# Mutational analysis of a nanobody against a PepSY domain protein

The surface considered here belongs to a PepSY domain-containing protein from Pseudomonadaceae, and spans a helix, strand segments and neighboring loops. The binder is a nanobody (VHH). All structures and binding changes come from computational prediction, with nothing measured in the laboratory.

Target sequence: MHKNPLMLAGMLLMSGTVFAADTPGADWITLEEAAAKARQAGYTQLHALEADDGKWQGEGLKADGRKYEFHIDPRSGTVIKDKLD

Starting nanobody: DVQLVESGGGLVQAGGSLRVSCAASGRTFSLYAMGWFRQAPGKEREFVAAIYLSVDVTYYADSVKGRFTISRDSAKNTVYLQMNSLKPEDTAVYYCAAVSRQINTLKRFIEGVDYWGQGTQVTVSS

A model of the two together, with the target as the first chain:
Amino acid sequence: MHKNPLMLAGMLLMSGTVFAADTPGADWITLEEAAAKARQAGYTQLHALEADDGKWQGEGLKADGRKYEFHIDPRSGTVIKDKLD
Amino acid sequence: DVQLVESGGGLVQAGGSLRVSCAASGRTFSLYAMGWFRQAPGKEREFVAAIYLSVDVTYYADSVKGRFTISRDSAKNTVYLQMNSLKPEDTAVYYCAAVSRQINTLKRFIEGVDYWGQGTQVTVSS
């Protein structure tokens, strides 16, 4: 994915409209869906969940009360990283 | 059609704690996220914290992580910012902010605020 943050003409329709940072593609799950997947995986509180570097990235507590950093695959919703902070 | 009213600001010694509140009224069912910004004299307004109301996901500026906690009481349409271990550099007017449309990134929250409160002063003396 070739990313130039400048005006990005590629999407067409850029005329009088400026889109901010890239939104998840049509095949990405939404932020709400990613949050649900994280809770299903055991994260009891969710902090800083957002699209970053081609994935959903976030932080959250688990039942042990400790904070973890995690990544969620933007299409499958699978937790693909789970690292104790 | 949404009004935000902050309260709870005041003077506190460095190292102390303070809790500010933001009550939302009006068409609050349309709100997607609420949060806090602050502005010190002569500086640009900066993001402090946000919470996405449908999923209770929270976000914090690096300068306040570990010291500030955002929370909400959905029964009262009220959002709180608990500020601990306060420093003189936390002195600012704290503004409540709300967004009524879906957003997928923190940047979209920061750039897309639809409603602002009038602000409440927090002063941290050294």
């Amino acid at each position: 994915m070739h990313k130039n943050p400048l005006m990005l003409a590629g999407m067409l329709l850029m005329s009088g409209t400026v889109f901010a940072a890239d939104t998840p593609g049509a095949d990405w799950i939404t932020l709400e869906e990613a949050a649900a997947k994280a809770r299903q995986a055991g994260y009891t509180q969710l902090h800083a969940l957002e699209a970053d570097d081609g994935k959903w990235q976030g932080e959250g507590l688990k039942a042990d009360g400790r904070k973890y950093e995690f990544h969620i695959d933007p299409r499958s919703g699978t937790v693909i990283k789970d690292k104790l902070d | 059609d949404v009004q935000l009213v902050e309260s709870g600001g005041g003077l506190v010694q460095a190292g102390g704690s303070l809790r500010v509140s933001c009550a939302a009224s009006g068409r609050t069912f349309s709100l997607y996220a609420m949060g806090w910004f602050r502005q010190a004299p002569g500086k640009e307004r900066e993001f402090v914290a946000a919470i996405y109301l449908s999923v209770d996901v929270t976000y914090y500026a690096d300068s306040v992580k570990g010291r500030f906690t955002i929370s909400r009481d959905s029964a009262k349409n009220t959002v709180y910012l608990q500020m601990n271990s306060l420093k003189p550099e936390d002195t600012a007017v704290y503004y409540c902010a709300a967004v009524s449309r879906q957003i997928n990134t923190l940047k979209r929250f920061i750039e897309g605020v639809d409603y602002w409160g009038q602000g409440t002063q927090v002063t941290v003396s050294s």

Residues are numbered sequentially along each chain rather than by an antibody scheme. Every mutation is in the nanobody, and each variant is compared with the parent sequence, the best design up to that point. The starting nanobody has no reliably predicted binding position.

## 1. Positions 52 and 57

With tyrosine 52 to glutamate and valine 57 to arginine, both in CDR2, the nanobody is predicted to bind more weakly. Both mutations introduce charge, but neither variant nor parent docks convincingly, so contacts offer no explanation.

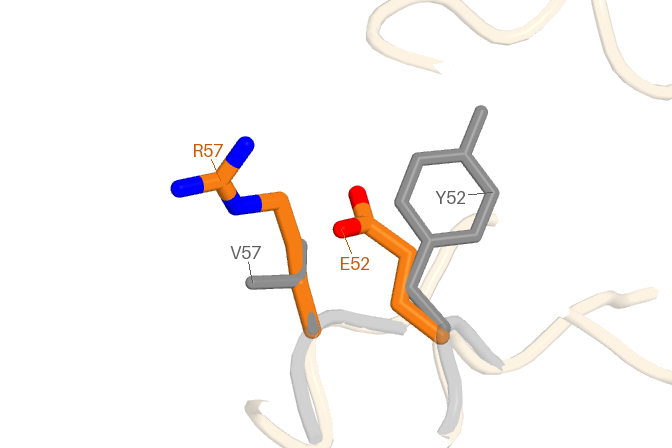
The mutations at 52 and 57, with old side chains gray, new ones orange, and no target residue (blue in other close-ups) near enough to draw. Only one of the repeated predictions is pictured each time, with dashes for its possible hydrogen bonds; a bond that most other predictions lack is treated as absent in the text.

## 2. Positions 55 and 59

Valine 55 to isoleucine and tyrosine 59 to phenylalanine, in CDR2, are together expected to help. A defined pose emerges: Ile55 rests against the target's helix at Leu31, Glu32 and Ala35, with a backbone hydrogen bond to Arg39, while Phe59 lies on target Ala48 and Glu50. Added hydrophobicity may contribute, though neither mutation is isolated. This variant becomes the parent sequence.

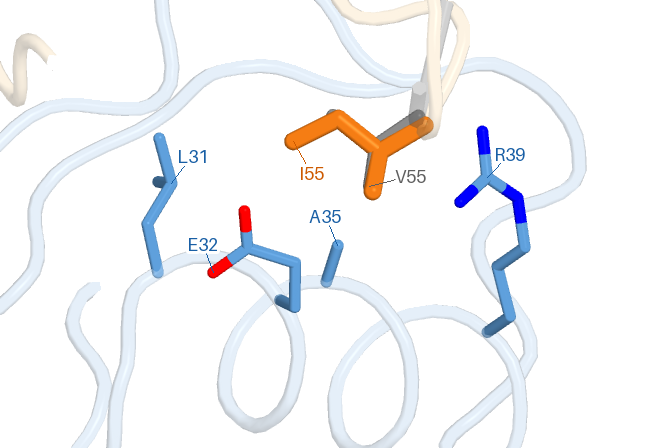
Valine 55 to isoleucine, with target Leu31, Glu32, Ala35 and Arg39.

## 3. Positions 56 and 58

The modelled interaction gets much weaker with aspartate 56 to proline and threonine 58 to isoleucine. In the parent, Asp56 only grazes target Arg39 and Leu46, but Thr58 pairs its backbone with target Leu46 and Ala48, as adjacent strands do. The pose is lost, perhaps because proline constrains the chain leading into this pairing.

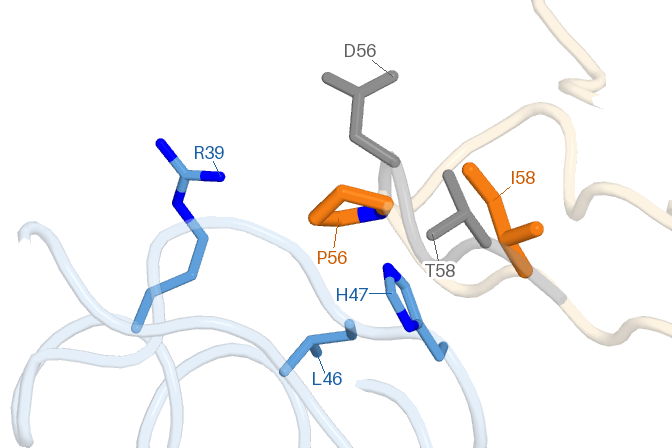
The mutations at 56 and 58, with target Arg39, Leu46 and His47.

## 4. Positions 54 and 105

Serine 54 to phenylalanine in CDR2 and threonine 105 to methionine in CDR3 come out far behind in the prediction. Ser54 brushes target Glu32, and Thr105 fits against target Asp22, Glu50 and Ala51. Either larger replacement might crowd these polar surroundings, and no dependable pose remains.

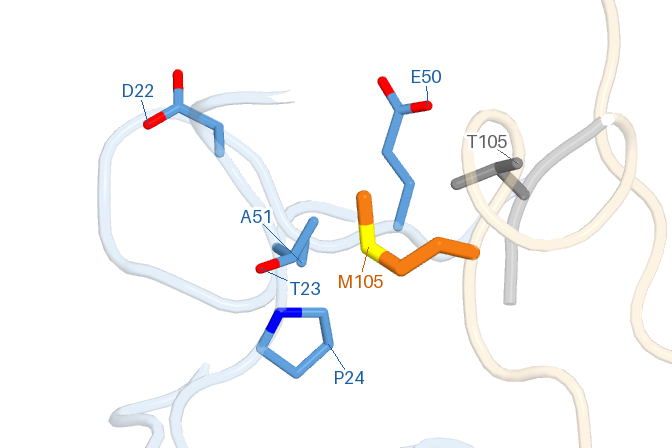
Threonine 105 to methionine, with target Asp22, Thr23, Pro24, Glu50 and Ala51.

## 5. Positions 52 and 57

Combining tyrosine 52 to arginine with valine 57 to leucine is computed to be strongly unfavorable. The original residues cover hydrophobic side chains on the target: Tyr52 meets Leu31, and Val57 meets Leu46 and Leu49. A charge beside Leu31 or a poorer fit at 57 could explain why docking becomes uncertain.

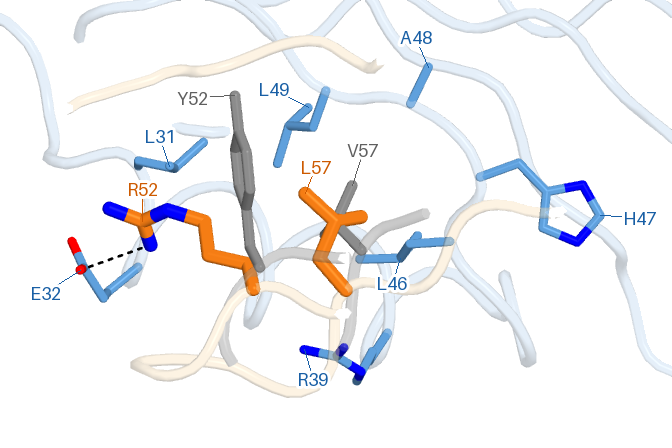
The mutations at 52 and 57, with target Leu31, Glu32, Arg39 and Leu46 to Leu49.

## 6. Positions 32 and 108

A variant carrying tyrosine 32 to leucine in CDR1 and arginine 108 to tyrosine in CDR3 is predicted to bind far more weakly. The nanobody's Tyr32 hydrogen-bonds to the target's Glu32, which a leucine side chain cannot do, whereas Arg108 only skims target Thr23. The missing bond is thus a plausible reason that no clear pose forms.

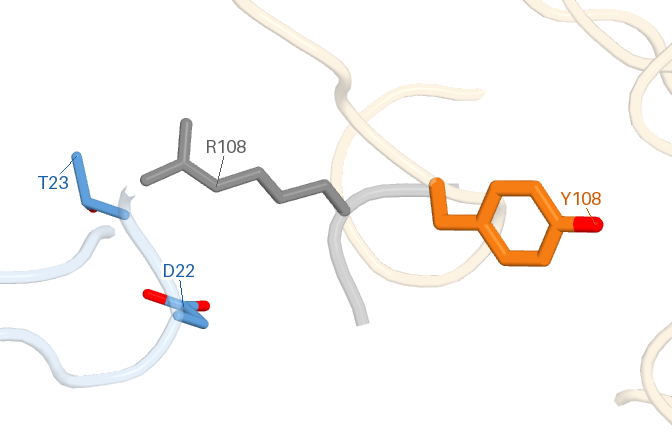
Arginine 108 to tyrosine, with target Asp22 and Thr23.

## 7. Positions 58 and 106

Threonine 58 to valine, together with leucine 106 to alanine in CDR3, is expected to hurt considerably. Both parent residues bond through their backbones, Thr58 to target Leu46 and Ala48, and Leu106 to target Glu50. The replacements could in principle do likewise, so the contacts leave the loss of the pose unexplained.

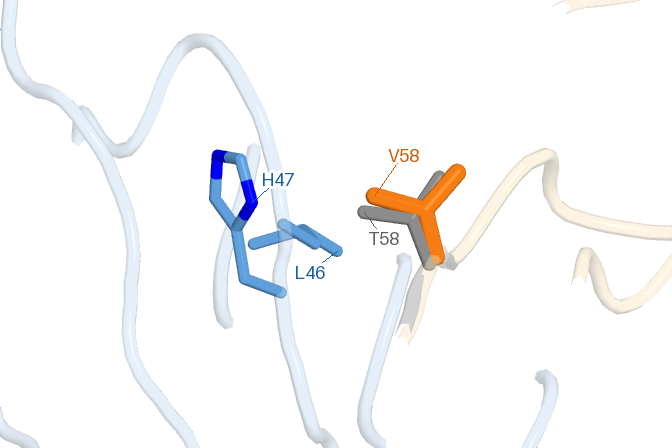
Threonine 58 to valine, with target Leu46 and His47.

## 8. Position 58

Threonine 58 to tyrosine alone comes out ahead in the prediction. The backbone pairing with target Leu46 and Ala48 persists, and the ring now lies against target Gln45 and His47. Nanobody Asp56 also gains a backbone hydrogen bond to target Arg39. The broad aromatic side chain apparently covers strand surface that threonine leaves open. Tyr58 is carried forward.

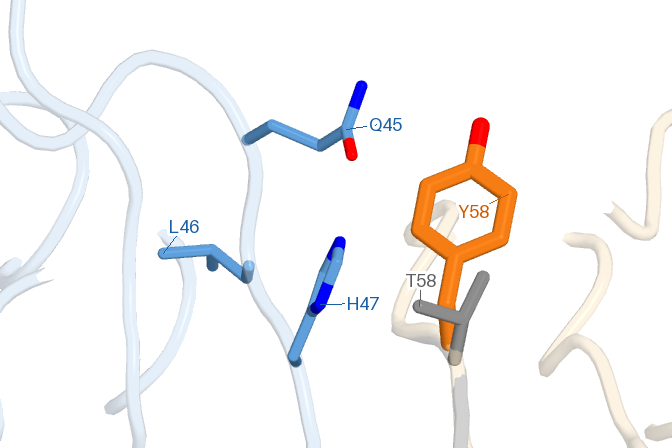
Threonine 58 to tyrosine, with target Gln45, Leu46 and His47.

## 9. Positions 52 and 59

With tyrosine 52 to isoleucine and phenylalanine 59 to tyrosine, the modelled interaction gets much stronger. Ile52 keeps the contact with target Leu31 using a smaller, nonpolar side chain. Tyr59 stays on target Ala48 and Leu49, giving up Glu50 but adding a hydrogen bond to the Leu49 backbone.

Either mutation may account for the gain, which comes even though Ile55 leaves target Leu31 and Ala35, and nanobody Gln102 loses its bond to target Glu32. Both enter the parent sequence.

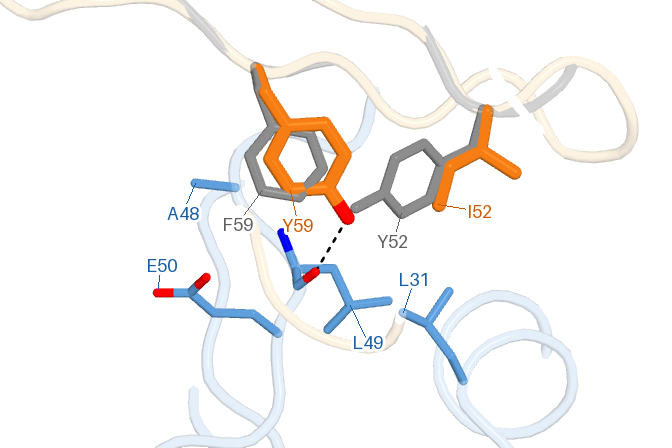
The mutations at 52 and 59, with target Leu31, Ala48, Leu49 and Glu50.

## 10. Positions 52 and 108

Isoleucine 52 to tryptophan and arginine 108 to threonine are computed to be highly unfavorable. Trp52 still reaches target Leu31, but Thr108 lacks the hydrogen bond that Arg108 makes to target Thr23. The nanobody shifts: Ile55 regains target Leu31 and Ala35, while in CDR3 Asn104 loses its backbone bond to target Ala51 and its contact with Trp56, and Thr105 leaves target Glu50. Tryptophan's bulk may lever CDR3 away.

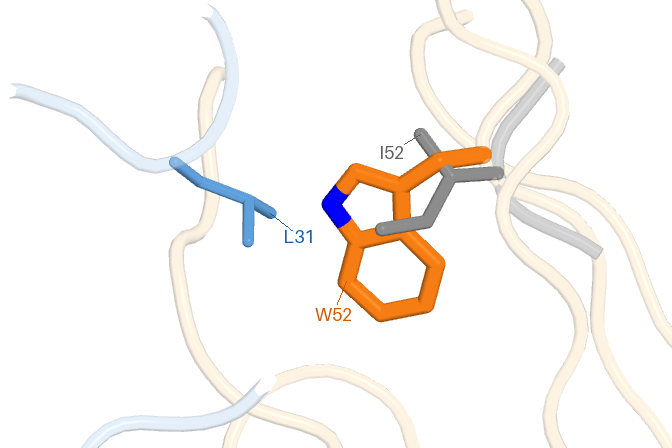
Isoleucine 52 to tryptophan, with target Leu31.

## 11. Position 106

On its own, leucine 106 to lysine is predicted to weaken binding. Although lysine might seem suited to target Glu50, it finds no lasting contact, and the backbone bond to that residue disappears. The pose moves, separating Asn104 and Thr105 from target Ala51. Leucine may therefore help shape CDR3 for backbone bonding.

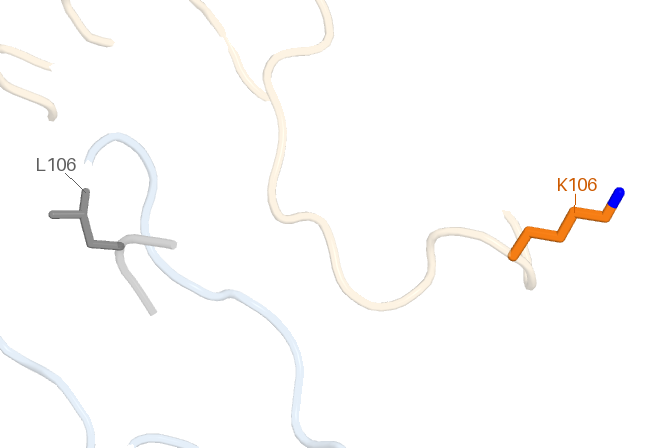
Leucine 106 to lysine, with no target residue near enough to draw.

## 12. Positions 58 and 105

Tyrosine 58 to threonine with threonine 105 to tyrosine falls far behind in the prediction. Thr58 keeps the backbone pairing and hydrogen-bonds to target His47, but the ring's packing is gone. Tyr105 sits on target Thr23 and Pro24 instead of Asp22, Glu50 and Ala51.

In the displaced pose, Ile55 gains target Ala35, but Ile52, Asp56 and Asn104 lose their links to target Leu31, Arg39 and Ala51, respectively. Reversing variant 8 probably explains part of the decline.

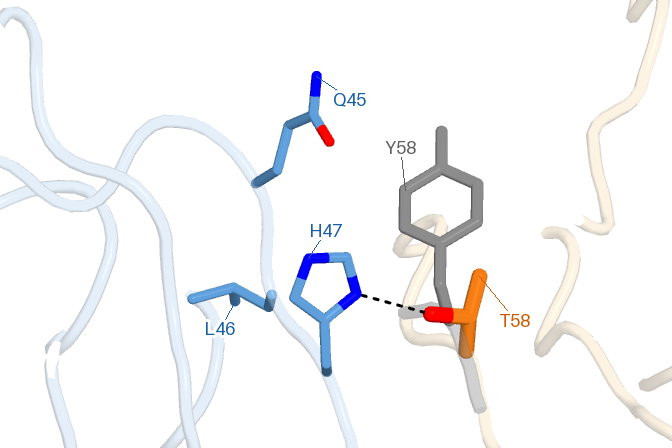
Tyrosine 58 to threonine, with target Gln45, Leu46 and His47.

## 13. Positions 58 and 105

The nanobody is expected to bind much more weakly with tyrosine 58 to serine and threonine 105 to asparagine. Ser58 retains only the backbone pairing, and Asn105 trades threonine's packing for a hydrogen bond to the target's Asp22 backbone. Ile52, Asn104 and Arg108 also lose contact with target Leu31, Trp56 and Thr23, respectively. Hydrogen bonds seem unable to make up for the lost packing.

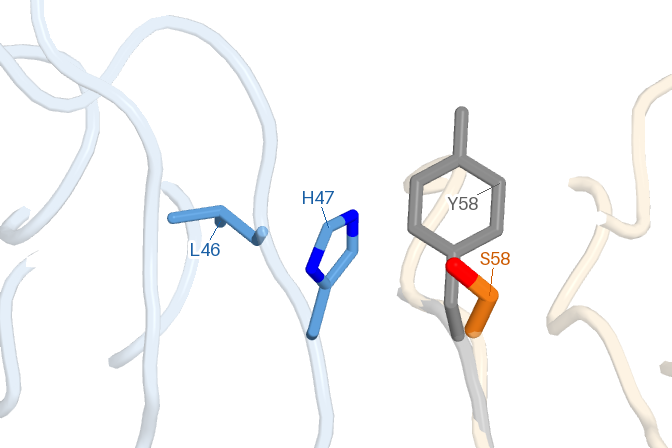
Tyrosine 58 to serine, with target Leu46 and His47.

## 14. Positions 59 and 108

Tyrosine 59 to glutamate plus arginine 108 to proline makes the modelled interaction far weaker. Glutamate replaces the ring over target Ala48 and Leu49 with a negative charge near Glu50, while proline removes the side chain bonded to target Thr23 and stiffens CDR3. Either could explain why the nanobody no longer settles in one place.

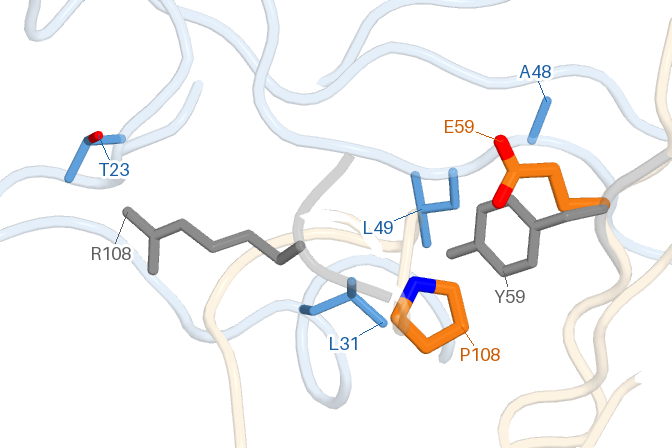
The mutations at 59 and 108, with target Thr23, Leu31, Ala48 and Leu49.

## 15. Positions 55 and 108

Isoleucine 55 to valine and arginine 108 to glutamine yield a variant predicted to bind more tightly. Val55 preserves both the packing on target Glu32 and the backbone bond to Arg39. Gln108 makes no persistent contact, so the bond to target Thr23 appears dispensable. The contacts do not explain the improvement itself. Both mutations are retained.

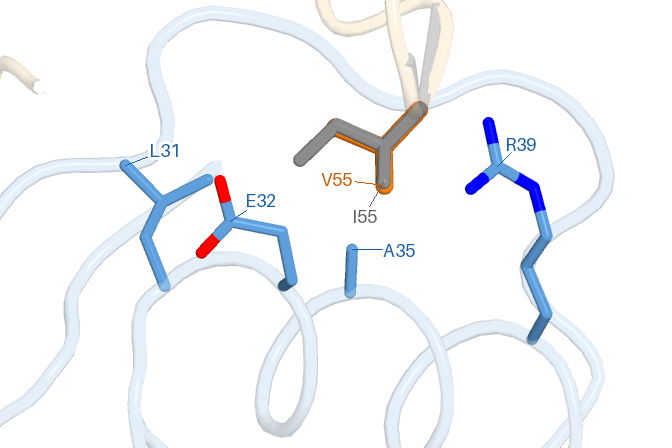
Isoleucine 55 to valine, with target Leu31, Glu32, Ala35 and Arg39.

## 16. Positions 59 and 111

Tyrosine 59 to valine, paired with glutamate 111 to valine in CDR3, is computed to be very unfavorable. Glu111 has no stable target contact, whereas Tyr59 covers target Ala48 and Leu49 and bonds to the latter's backbone. Valine's short reach and lack of a hydroxyl make position 59 the likelier reason the pose dissolves.

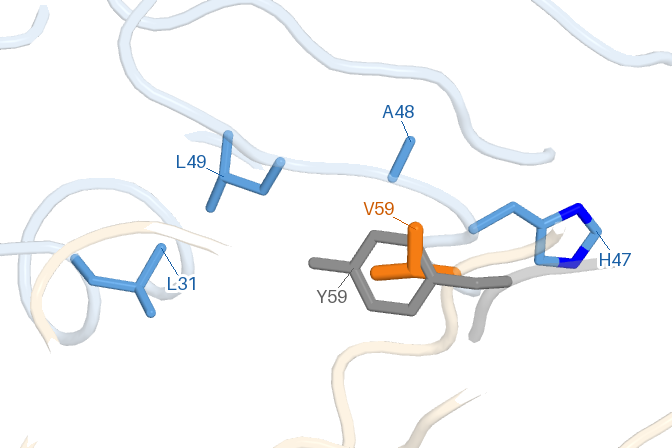
Tyrosine 59 to valine, with target Leu31, His47, Ala48 and Leu49.

## The resulting design and what the target favors

Variant 15 is the best design, with a confidently modelled interface and far stronger predicted binding than the start. It differs only by Ile52, Tyr58 and Gln108, since positions 55 and 59 return to their original residues.

Final nanobody: DVQLVESGGGLVQAGGSLRVSCAASGRTFSLYAMGWFRQAPGKEREFVAAIILSVDVYYYADSVKGRFTISRDSAKNTVYLQMNSLKPEDTAVYYCAAVSRQINTLKQFIEGVDYWGQGTQVTVSS

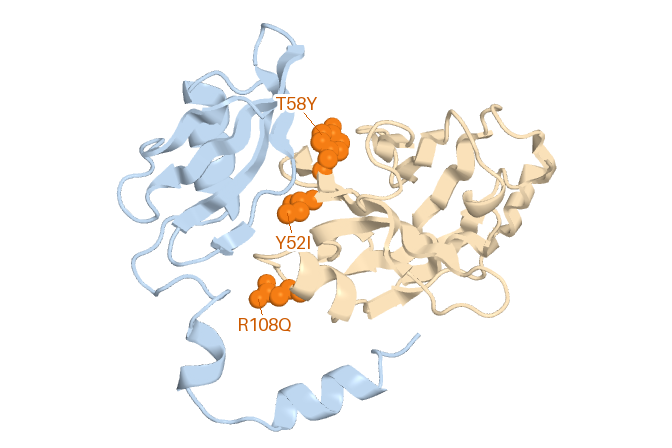
The final complex, with the target pale blue, the nanobody pale orange and side chains that differ from the start as orange spheres.

The predictions favor a CDR2 that pairs its backbone with target Leu46 and Ala48 and carries tyrosines at 58 and 59, the first over target Gln45 and His47, the second over Ala48 and Leu49. Framework Tyr60 also meets target His47. Compact hydrophobic residues suit the adjoining surface, with Ile52 on target Leu31, Val57 on Leu46 and Leu49, and Val55 against Glu32. Along the helix, nanobody Tyr32 bonds to target Glu32, and the backbones of 55 and 56 bond to Arg39.

In CDR3, the predictions favor keeping Asn104, which touches target Pro24 and Trp56 and pairs with Ala51, the small Thr105 against target Asp22 and Glu50, and Leu106 with its backbone bond to Glu50. Position 108 needs no target contact.

They disfavor lysine at 106 and, less certainly because these mutations come in pairs, charge or tryptophan at 52, proline at 56, small side chains at 58, nonaromatic ones at 59, and larger ones at 105.